# Side-chain recognition of a thioredoxin-dependent peroxiredoxin by a minibinder

The target is a thioredoxin-dependent peroxiredoxin.

Target sequence: MKIDIGSKIKDIALVTTDKKTKLSQYLDKNLILYFYPRDLTPGCTTESNEFNDNLKKIKKLGWNVVGVSRDNLKSHQKFIDKYSFKFPLISDENEKVCKIFDVIKEKSLYGRKYMGIDRSTFLINQKLKILHLWRNVKVKGHVDEVIKTIKEVG

Starting binder: QKKYITEKEFLKIKEAIMEIARESGFDEESLKMLESFMEQMYEAYKDDEDVDLEEFEEEMEDLLEFFIEEMRKRKKQ

The two are predicted to dock like this:
């Protein structure tokens, strides 16, 4: 199924750093769900720190933040501890969540092909409906754009 | 505005990526190959005024992801 604005998704079983087991357990508010390639890399660290620095504002606007990568829980806990993130991370080692959101894309590096995570962000309401999405995300300015958008769709 | 990727910036990025690779279980040969490719990328870009730091970081991260995917393919064989 192609995920786009207006898509309604089914609840998803999760492996998380805060012991939640389903996506719906984050939907006491609307949800910012962002996908990033790898814990502790420079770009992923910048993006996650920017969400963390703005977390109080985001929560005041009625939104939770949750990040997703293919790293295991041990890696996620190290990432959280190093930067003191106040939001949880989803461990998607089997790519189940990534495939539902269609964020695994063929990439090319010096003529060699590989499959990797396309940096993406989804705005999901409390009824599991996609309100907005970004694909092919560049980190610079992205979190500010997300905050601007949640003020509008609210 | 910054014109060149500095050696200090490169070494900081390289150290972060190498640490992740070691914790991901890369063998010594793979670590040496990854480091060599990163150094070659820096040599290609260090005199280039038009490469911004975010773009360079993304290419270095892409290199790491390529190596991780190659390791995953080998384990399945």
């Amino acid at each position: 199924m192609k995920i786009d604005i207006g898509s309604k998704i089914k609840d998803i079983a999760l492996v998380t750093t805060d012991k939640k087991t389903k996506l719906s357990q984050y939907l006491d508010k609307n949800l910012i769900l962002y996908f990033y390639p790898r814990d502790l890399t420079p770009g992923c660290t910048t993006e996650s720190n920017e969400f963390n620095d703005n977390l109080k504002k985001i929560k005041k606007l009625g939104w939770n933040v949750v990040g997703v990568s293919r790293d295991n829980l041990k890696s996620h806990q190290k990432f959280i501890d190093k930067y003191s993130f106040k939001f949880p991370l989803i461990s998607d080692e089997n790519e189940k969540v990534c495939k539902i959101f269609d964020v695994i894309k063929e990439k090319s590096l010096y003529g060699r092909k590989y499959m990797g995570i396309d940096r993406s962000t989804f705005l999901i309401n409390q009824k599991l409906k996609i309100l907005h999405l970004w694909r092919n995300v560049k980190v610079k300015g992205h979190v500010d754009e997300v905050i601007k958008t949640i003020k509008e769709v609210g | 505005q910054k014109k060149y990727i500095t050696e200090k910036e490169f070494l900081k990025i390289k150290e972060a990526i190498m640490e992740i690779a070691r914790e991901s279980g890369f063998d010594e040969e793979s670590l040496k190959m990854l480091e060599s490719f990163m150094e070659q990328m820096y040599e290609a870009y260090k005199d280039d005024e038009d490469v911004d730091l975010e773009e360079f970081e993304e290419e270095m991260e892409d290199l790491l992801e390529f190596f991780i995917e190659e390791m995953r393919k080998r384990k399945k064989q």

All structures and binding effects described here come from computation, and none has been measured.

## Helix 2 and the end of helix 3

With methionine in place of the binder's Phe37, predicted binding is essentially unchanged. Phe37, in helix 2, has no lasting contact with the target, and methionine only grazes target Arg112, so little seems to be at stake. The starting design remains the current lead.

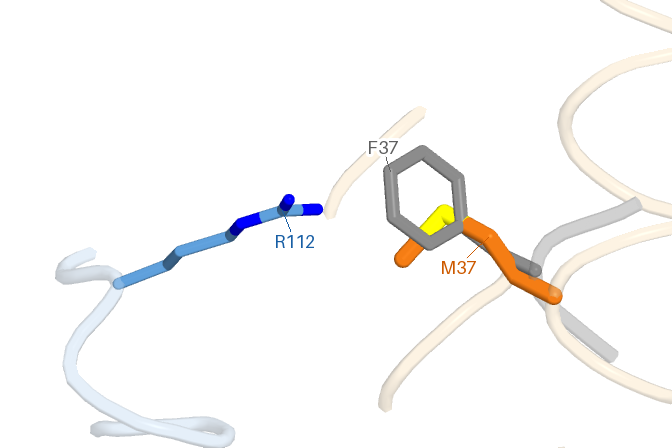
Methionine in place of Phe37 near target Arg112, with the old side chain gray, the new one orange and target residues blue. Each close-up shows one of several predicted models, with close polar atoms joined by dashes; the text goes by what most predictions agree on, which may be fewer bonds.

A mutant with tyrosine in place of Glu69, in helix 3, ranks better and becomes the current lead. The glutamate pairs with target Arg70 and rests against target Tyr114, but also lies near the like charge of target Glu95. Tyrosine gives up the salt bridge and packs against target Tyr114 and Met115. Broader packing and relief from repulsion plausibly outweigh the lost ion pair.

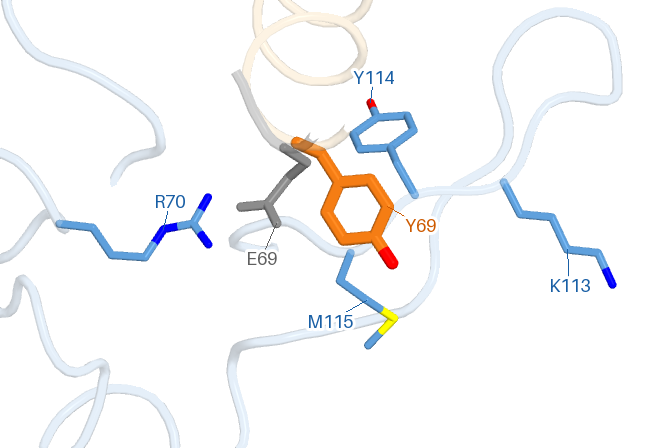
Tyrosine in place of Glu69, with target Arg70, Lys113, Tyr114 and Met115.

Methionine in place of Tyr69 greatly reduces predicted binding. It only brushes target Arg38, Arg70 and Met115, while binder Ile20 and Glu65 lose their packing against target Arg38 and Pro37, respectively. A flexible hydrophobic chain appears to be a poor substitute for the flat ring, and Tyr69 stays.

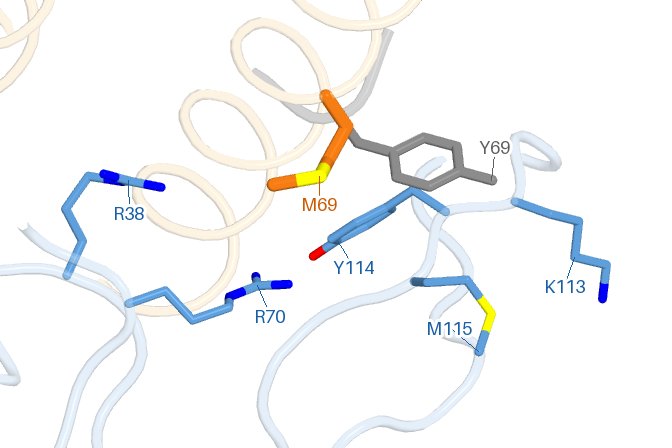
Methionine in place of Tyr69, with target Arg38, Arg70, Lys113, Tyr114 and Met115.

## Around the target's Arg38

Phenylalanine in place of Ile20, together with methionine in place of Tyr69, ranks far worse than the current lead. Ile20, in helix 1, normally packs against target Arg38, Leu40 and Thr41, but this mutant cannot be placed reliably on the target. Since Met69 is very costly alone, the effect of phenylalanine remains unknown.

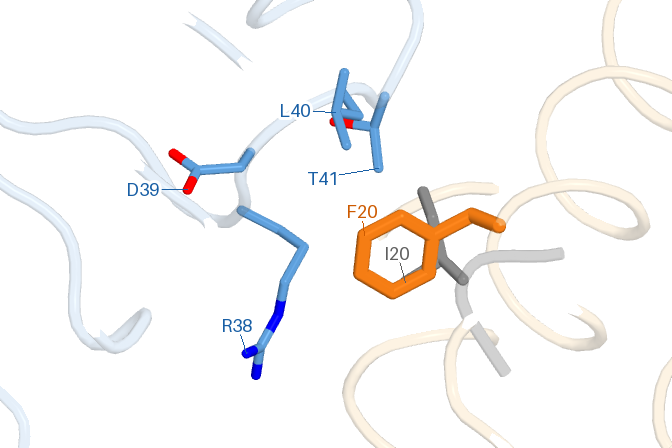
Phenylalanine in place of Ile20, with target Arg38, Asp39, Leu40 and Thr41.

The next mutant has arginine in place of Glu59 and tyrosine in place of Arg72, and is expected to be a much weaker binder. In the current lead, Glu59 lightly touches target Leu109 and Tyr110, and Arg72 sits near the like charge of target Arg38. The mutant's binding arrangement is too uncertain to interpret, and neither helix 3 replacement is kept.

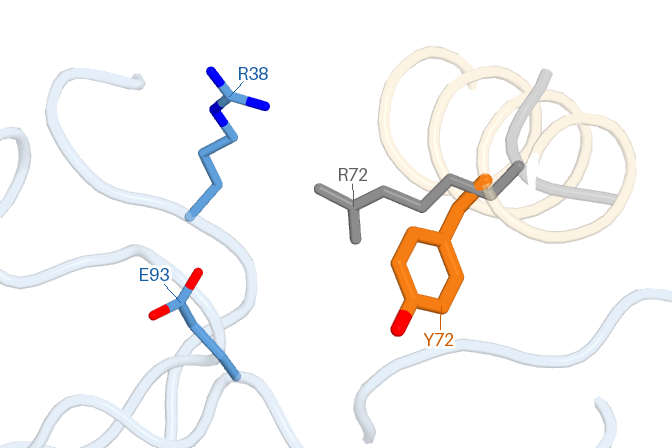
Tyrosine in place of Arg72, with target Arg38 and Glu93.

Valine in place of Ile20 improves predicted binding, giving a new current lead. Shorter by a carbon, valine keeps the packing against target Arg38 and Leu40 but no longer against Thr41. A smaller branched side chain may let helix 1 settle more comfortably on this loop, although the contacts show no obvious gain.

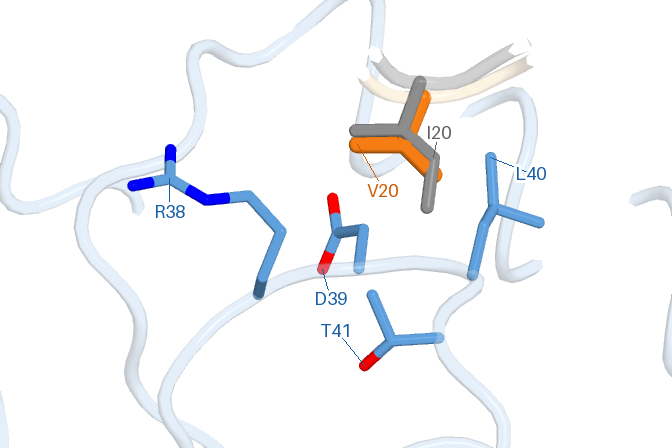
Valine in place of Ile20, with target Arg38, Asp39, Leu40 and Thr41.

## The Leu109–Tyr114 surface and the Pro42 region

With asparagine in place of Phe66, the design ranks worse, so phenylalanine stays. Both side chains lie against target Arg112 and Tyr114 from helix 3. As the partners are the same, the likely difference is chemical: a small polar amide is costly to strip of water and offers little nonpolar surface.

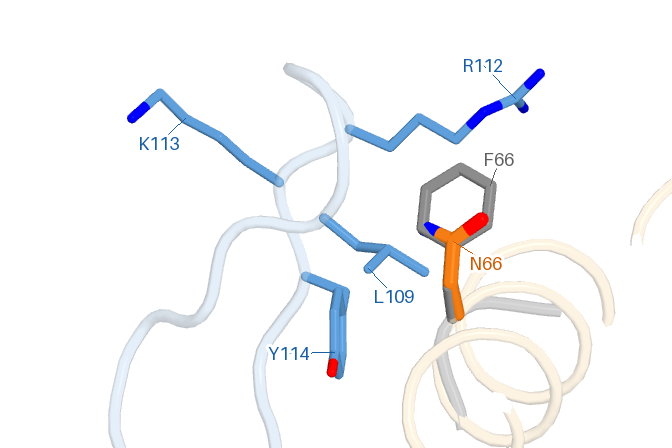
Asparagine in place of Phe66, with target Leu109, Arg112, Lys113 and Tyr114.

Methionine in place of Phe37, now in the lead carrying Val20 and Tyr69, ranks about the same and is not adopted. Either side chain only skims target Arg112, consistent with a peripheral position.

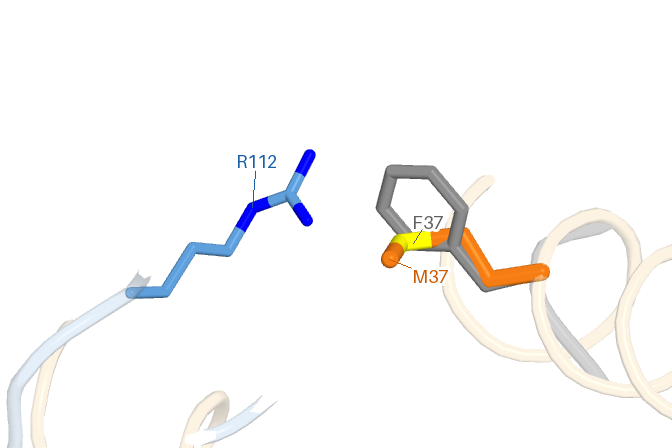
Methionine in place of Phe37, with target Arg112.

Predicted binding is sharply reduced with methionine in place of Glu59 and leucine in place of Phe66. In the current lead, Glu59 hydrogen-bonds to target Tyr110, whereas methionine finds no stable partner. Leucine keeps the contact with target Tyr114 but loses Arg112. Either loss could matter, and the pair is set aside.

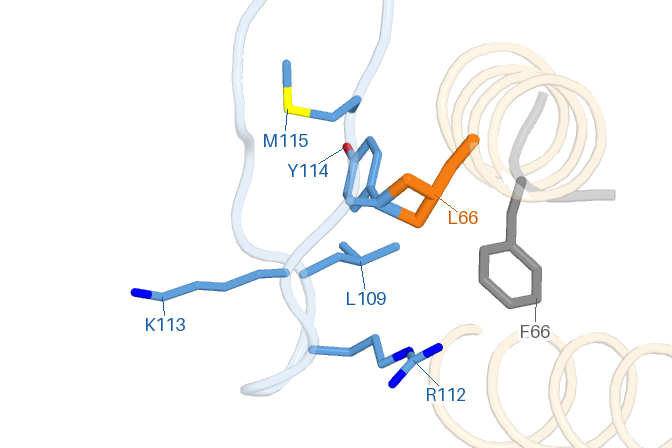
Leucine in place of Phe66, with target Leu109, Arg112, Lys113, Tyr114 and Met115.

Aspartate in place of Glu57, in helix 3, leaves predicted binding much as it was. The shorter acid still rests on target Pro42 and adds a hydrogen bond to the backbone of target Gly43, while binder Glu59 loses its bond to Tyr110. The changes may offset each other, and Glu57 stays.

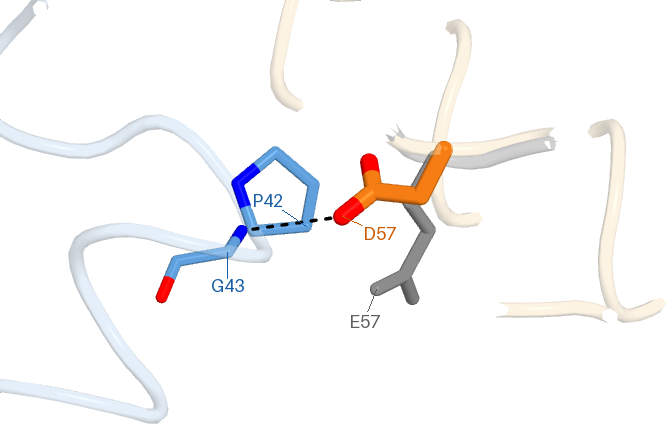
Aspartate in place of Glu57, with target Pro42 and Gly43.

A mutant combining glutamate in place of Met33 with leucine in place of Phe66 is expected to be a stronger binder and becomes the current lead. Position 33, in helix 2, has no persistent target contact before or after. Leucine here packs against target Leu109 as well as Arg112 and Tyr114, binder Phe37 settles against target Tyr110, and binder Glu70 pairs with Arg112. Neither replacement can be credited alone, but leucine can evidently suit this surface. That suggests the earlier penalty involved Met59, alone or in combination.

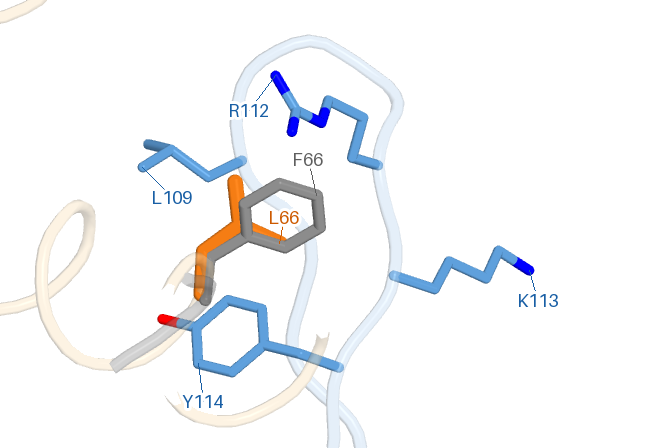
Leucine in place of Phe66, with target Leu109, Arg112, Lys113 and Tyr114.

Alanine in place of Ile13, in helix 1, ranks better and is carried forward. Isoleucine packs against target Pro42, which alanine hardly reaches, yet binder Glu58 gains packing against target Val139. Removing bulk near the proline may allow the neighboring helix 3 to sit closer.

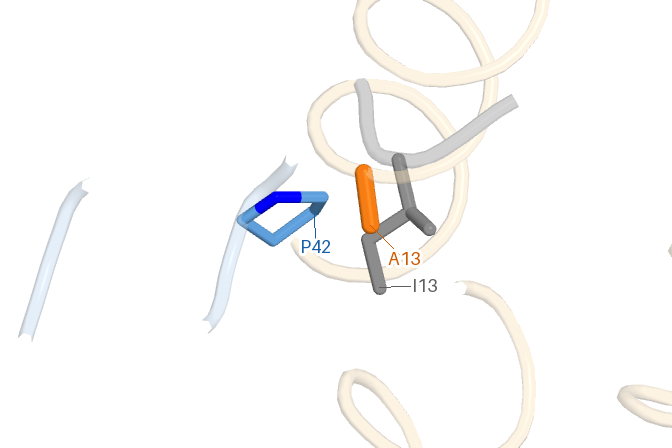
Alanine in place of Ile13, with target Pro42.

## The Arg38 loop and the interface rim

Predicted binding is about the same with asparagine in place of Ser24, in helix 1. Serine has no regular target partner, and asparagine makes only glancing contact with target Arg38, apparently too little to matter. The current lead stands.

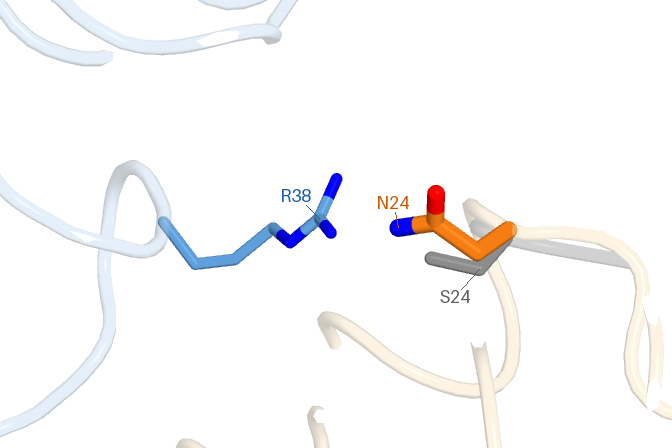
Asparagine in place of Ser24, with target Arg38.

Asparagine in place of Asp47 also ranks level with the current lead and is not kept. Neither residue engages the target from this binder loop, so the charge seems unimportant. Elsewhere, binder Glu58 trades its contacts with target Val139 for a salt bridge to Lys138.

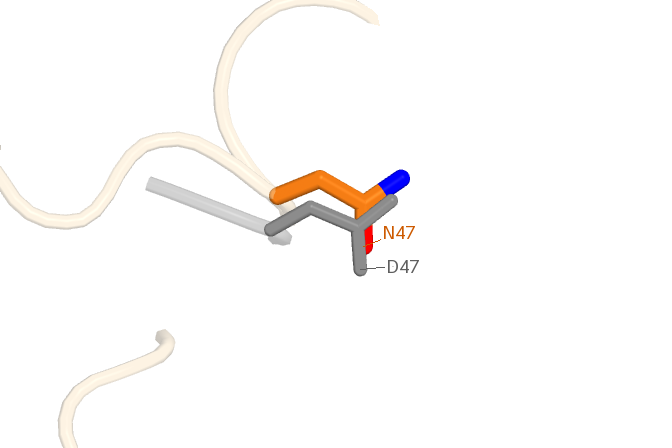
Asparagine in place of Asp47, with no target residue close enough to be drawn.

Serine in place of Glu65 gives a mutant expected to be a weaker binder. From helix 3, the glutamate forms salt bridges with target Arg38 and Arg70 and packs against Pro37, Arg38 and Tyr114. Serine retains only the Tyr114 contact, presumably lacking both the reach and the charge for the arginines. Glu65 stays.

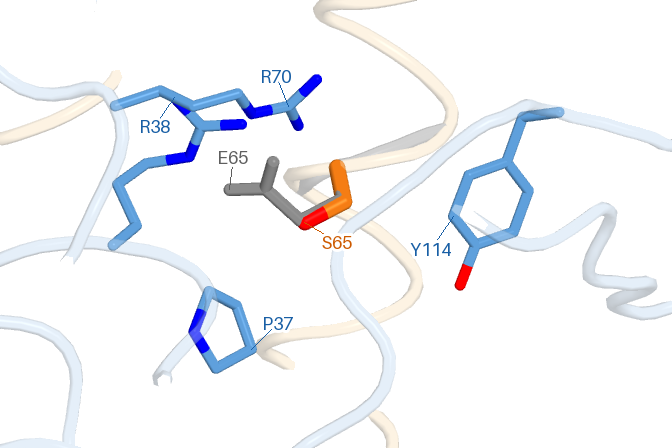
Serine in place of Glu65, with target Pro37, Arg38, Arg70 and Tyr114.

In the current lead, methionine in place of Phe37 once more leaves predicted binding unchanged. Both residues now pack against target Tyr110, suggesting that this contact needs no aromatic ring. A new salt bridge between binder Glu33 and target Arg112 brings no net gain, and Phe37 is retained.

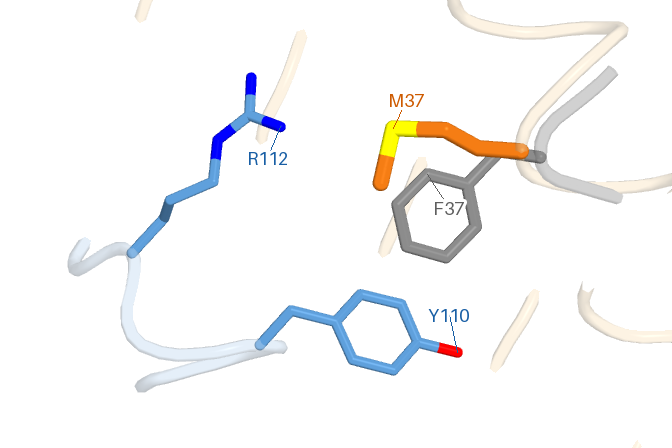
Methionine in place of Phe37, with target Tyr110 and Arg112.

Tyrosine in place of Met41, with aspartate in place of Leu64, ranks far worse. Position 41, in helix 2, only grazes target Tyr110 either way. In helix 3, aspartate turns leucine's faint contacts with target Arg38 and Thr41 into a salt bridge with Arg38. However, binder Asp52 loses its pairing with target Lys140, and Glu58 its hold on Val139. A charge at a formerly hydrophobic position may unsettle the helices, but the two replacements cannot be separated, and neither is kept.

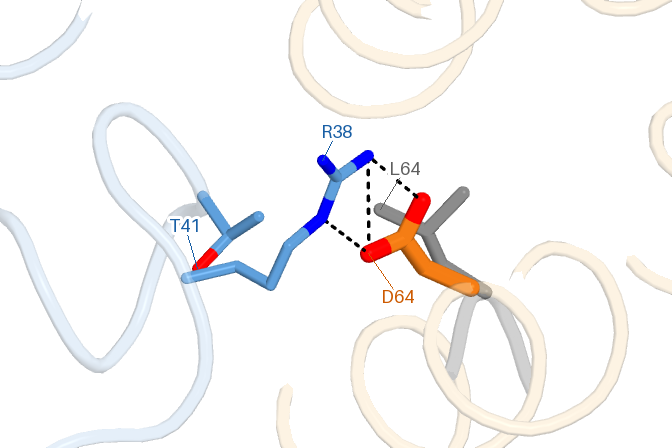
Aspartate in place of Leu64, with target Arg38 and Thr41.

## What the target asks of a binder

The best design carries Ala13, Val20, Glu33, Leu66 and Tyr69. It ranks far better than the starting binder, and its interface is predicted with confidence.

Final binder: QKKYITEKEFLKAKEAIMEVARESGFDEESLKELESFMEQMYEAYKDDEDVDLEEFEEEMEDLLELFIYEMRKRKKQ

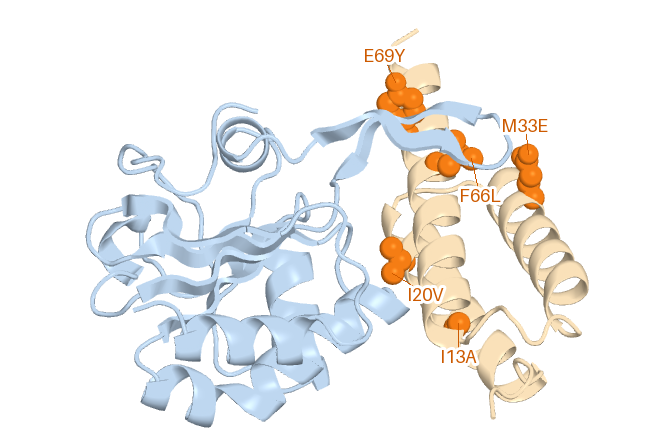
The whole final complex, with the target pale blue, the binder pale orange and side chains that differ from the start as orange spheres.

The predictions favor an interface carried mainly by the binder's helix 3. Position 69 does best with tyrosine against target Tyr114 and Met115, position 66 with a hydrophobic side chain against Leu109, Arg112 and Tyr114, and position 65 with glutamate reaching Arg38 and Arg70. Glu59 is worth keeping beside target Tyr110, although it is only ever replaced as part of a pair.

Binder Glu61 is never varied but looks central in the model, hydrogen-bonding to target Thr41 and the backbone of Gly43 and Cys44 while pairing with Arg119. Binder Glu23, Asp52, Asp62 and Glu70 meet further positive charges on the target.

On helix 1, the predictions favor compact nonpolar residues: alanine at 13, near target Pro42, and valine at 20, against Arg38 and Leu40. Positions 24, 37, 47 and 57 tolerate the conservative replacements tried. The predictions argue against methionine at 69, asparagine at 66, serine at 65 and the pairing of Tyr41 with Asp64, whose new salt bridge does not make up for what is lost.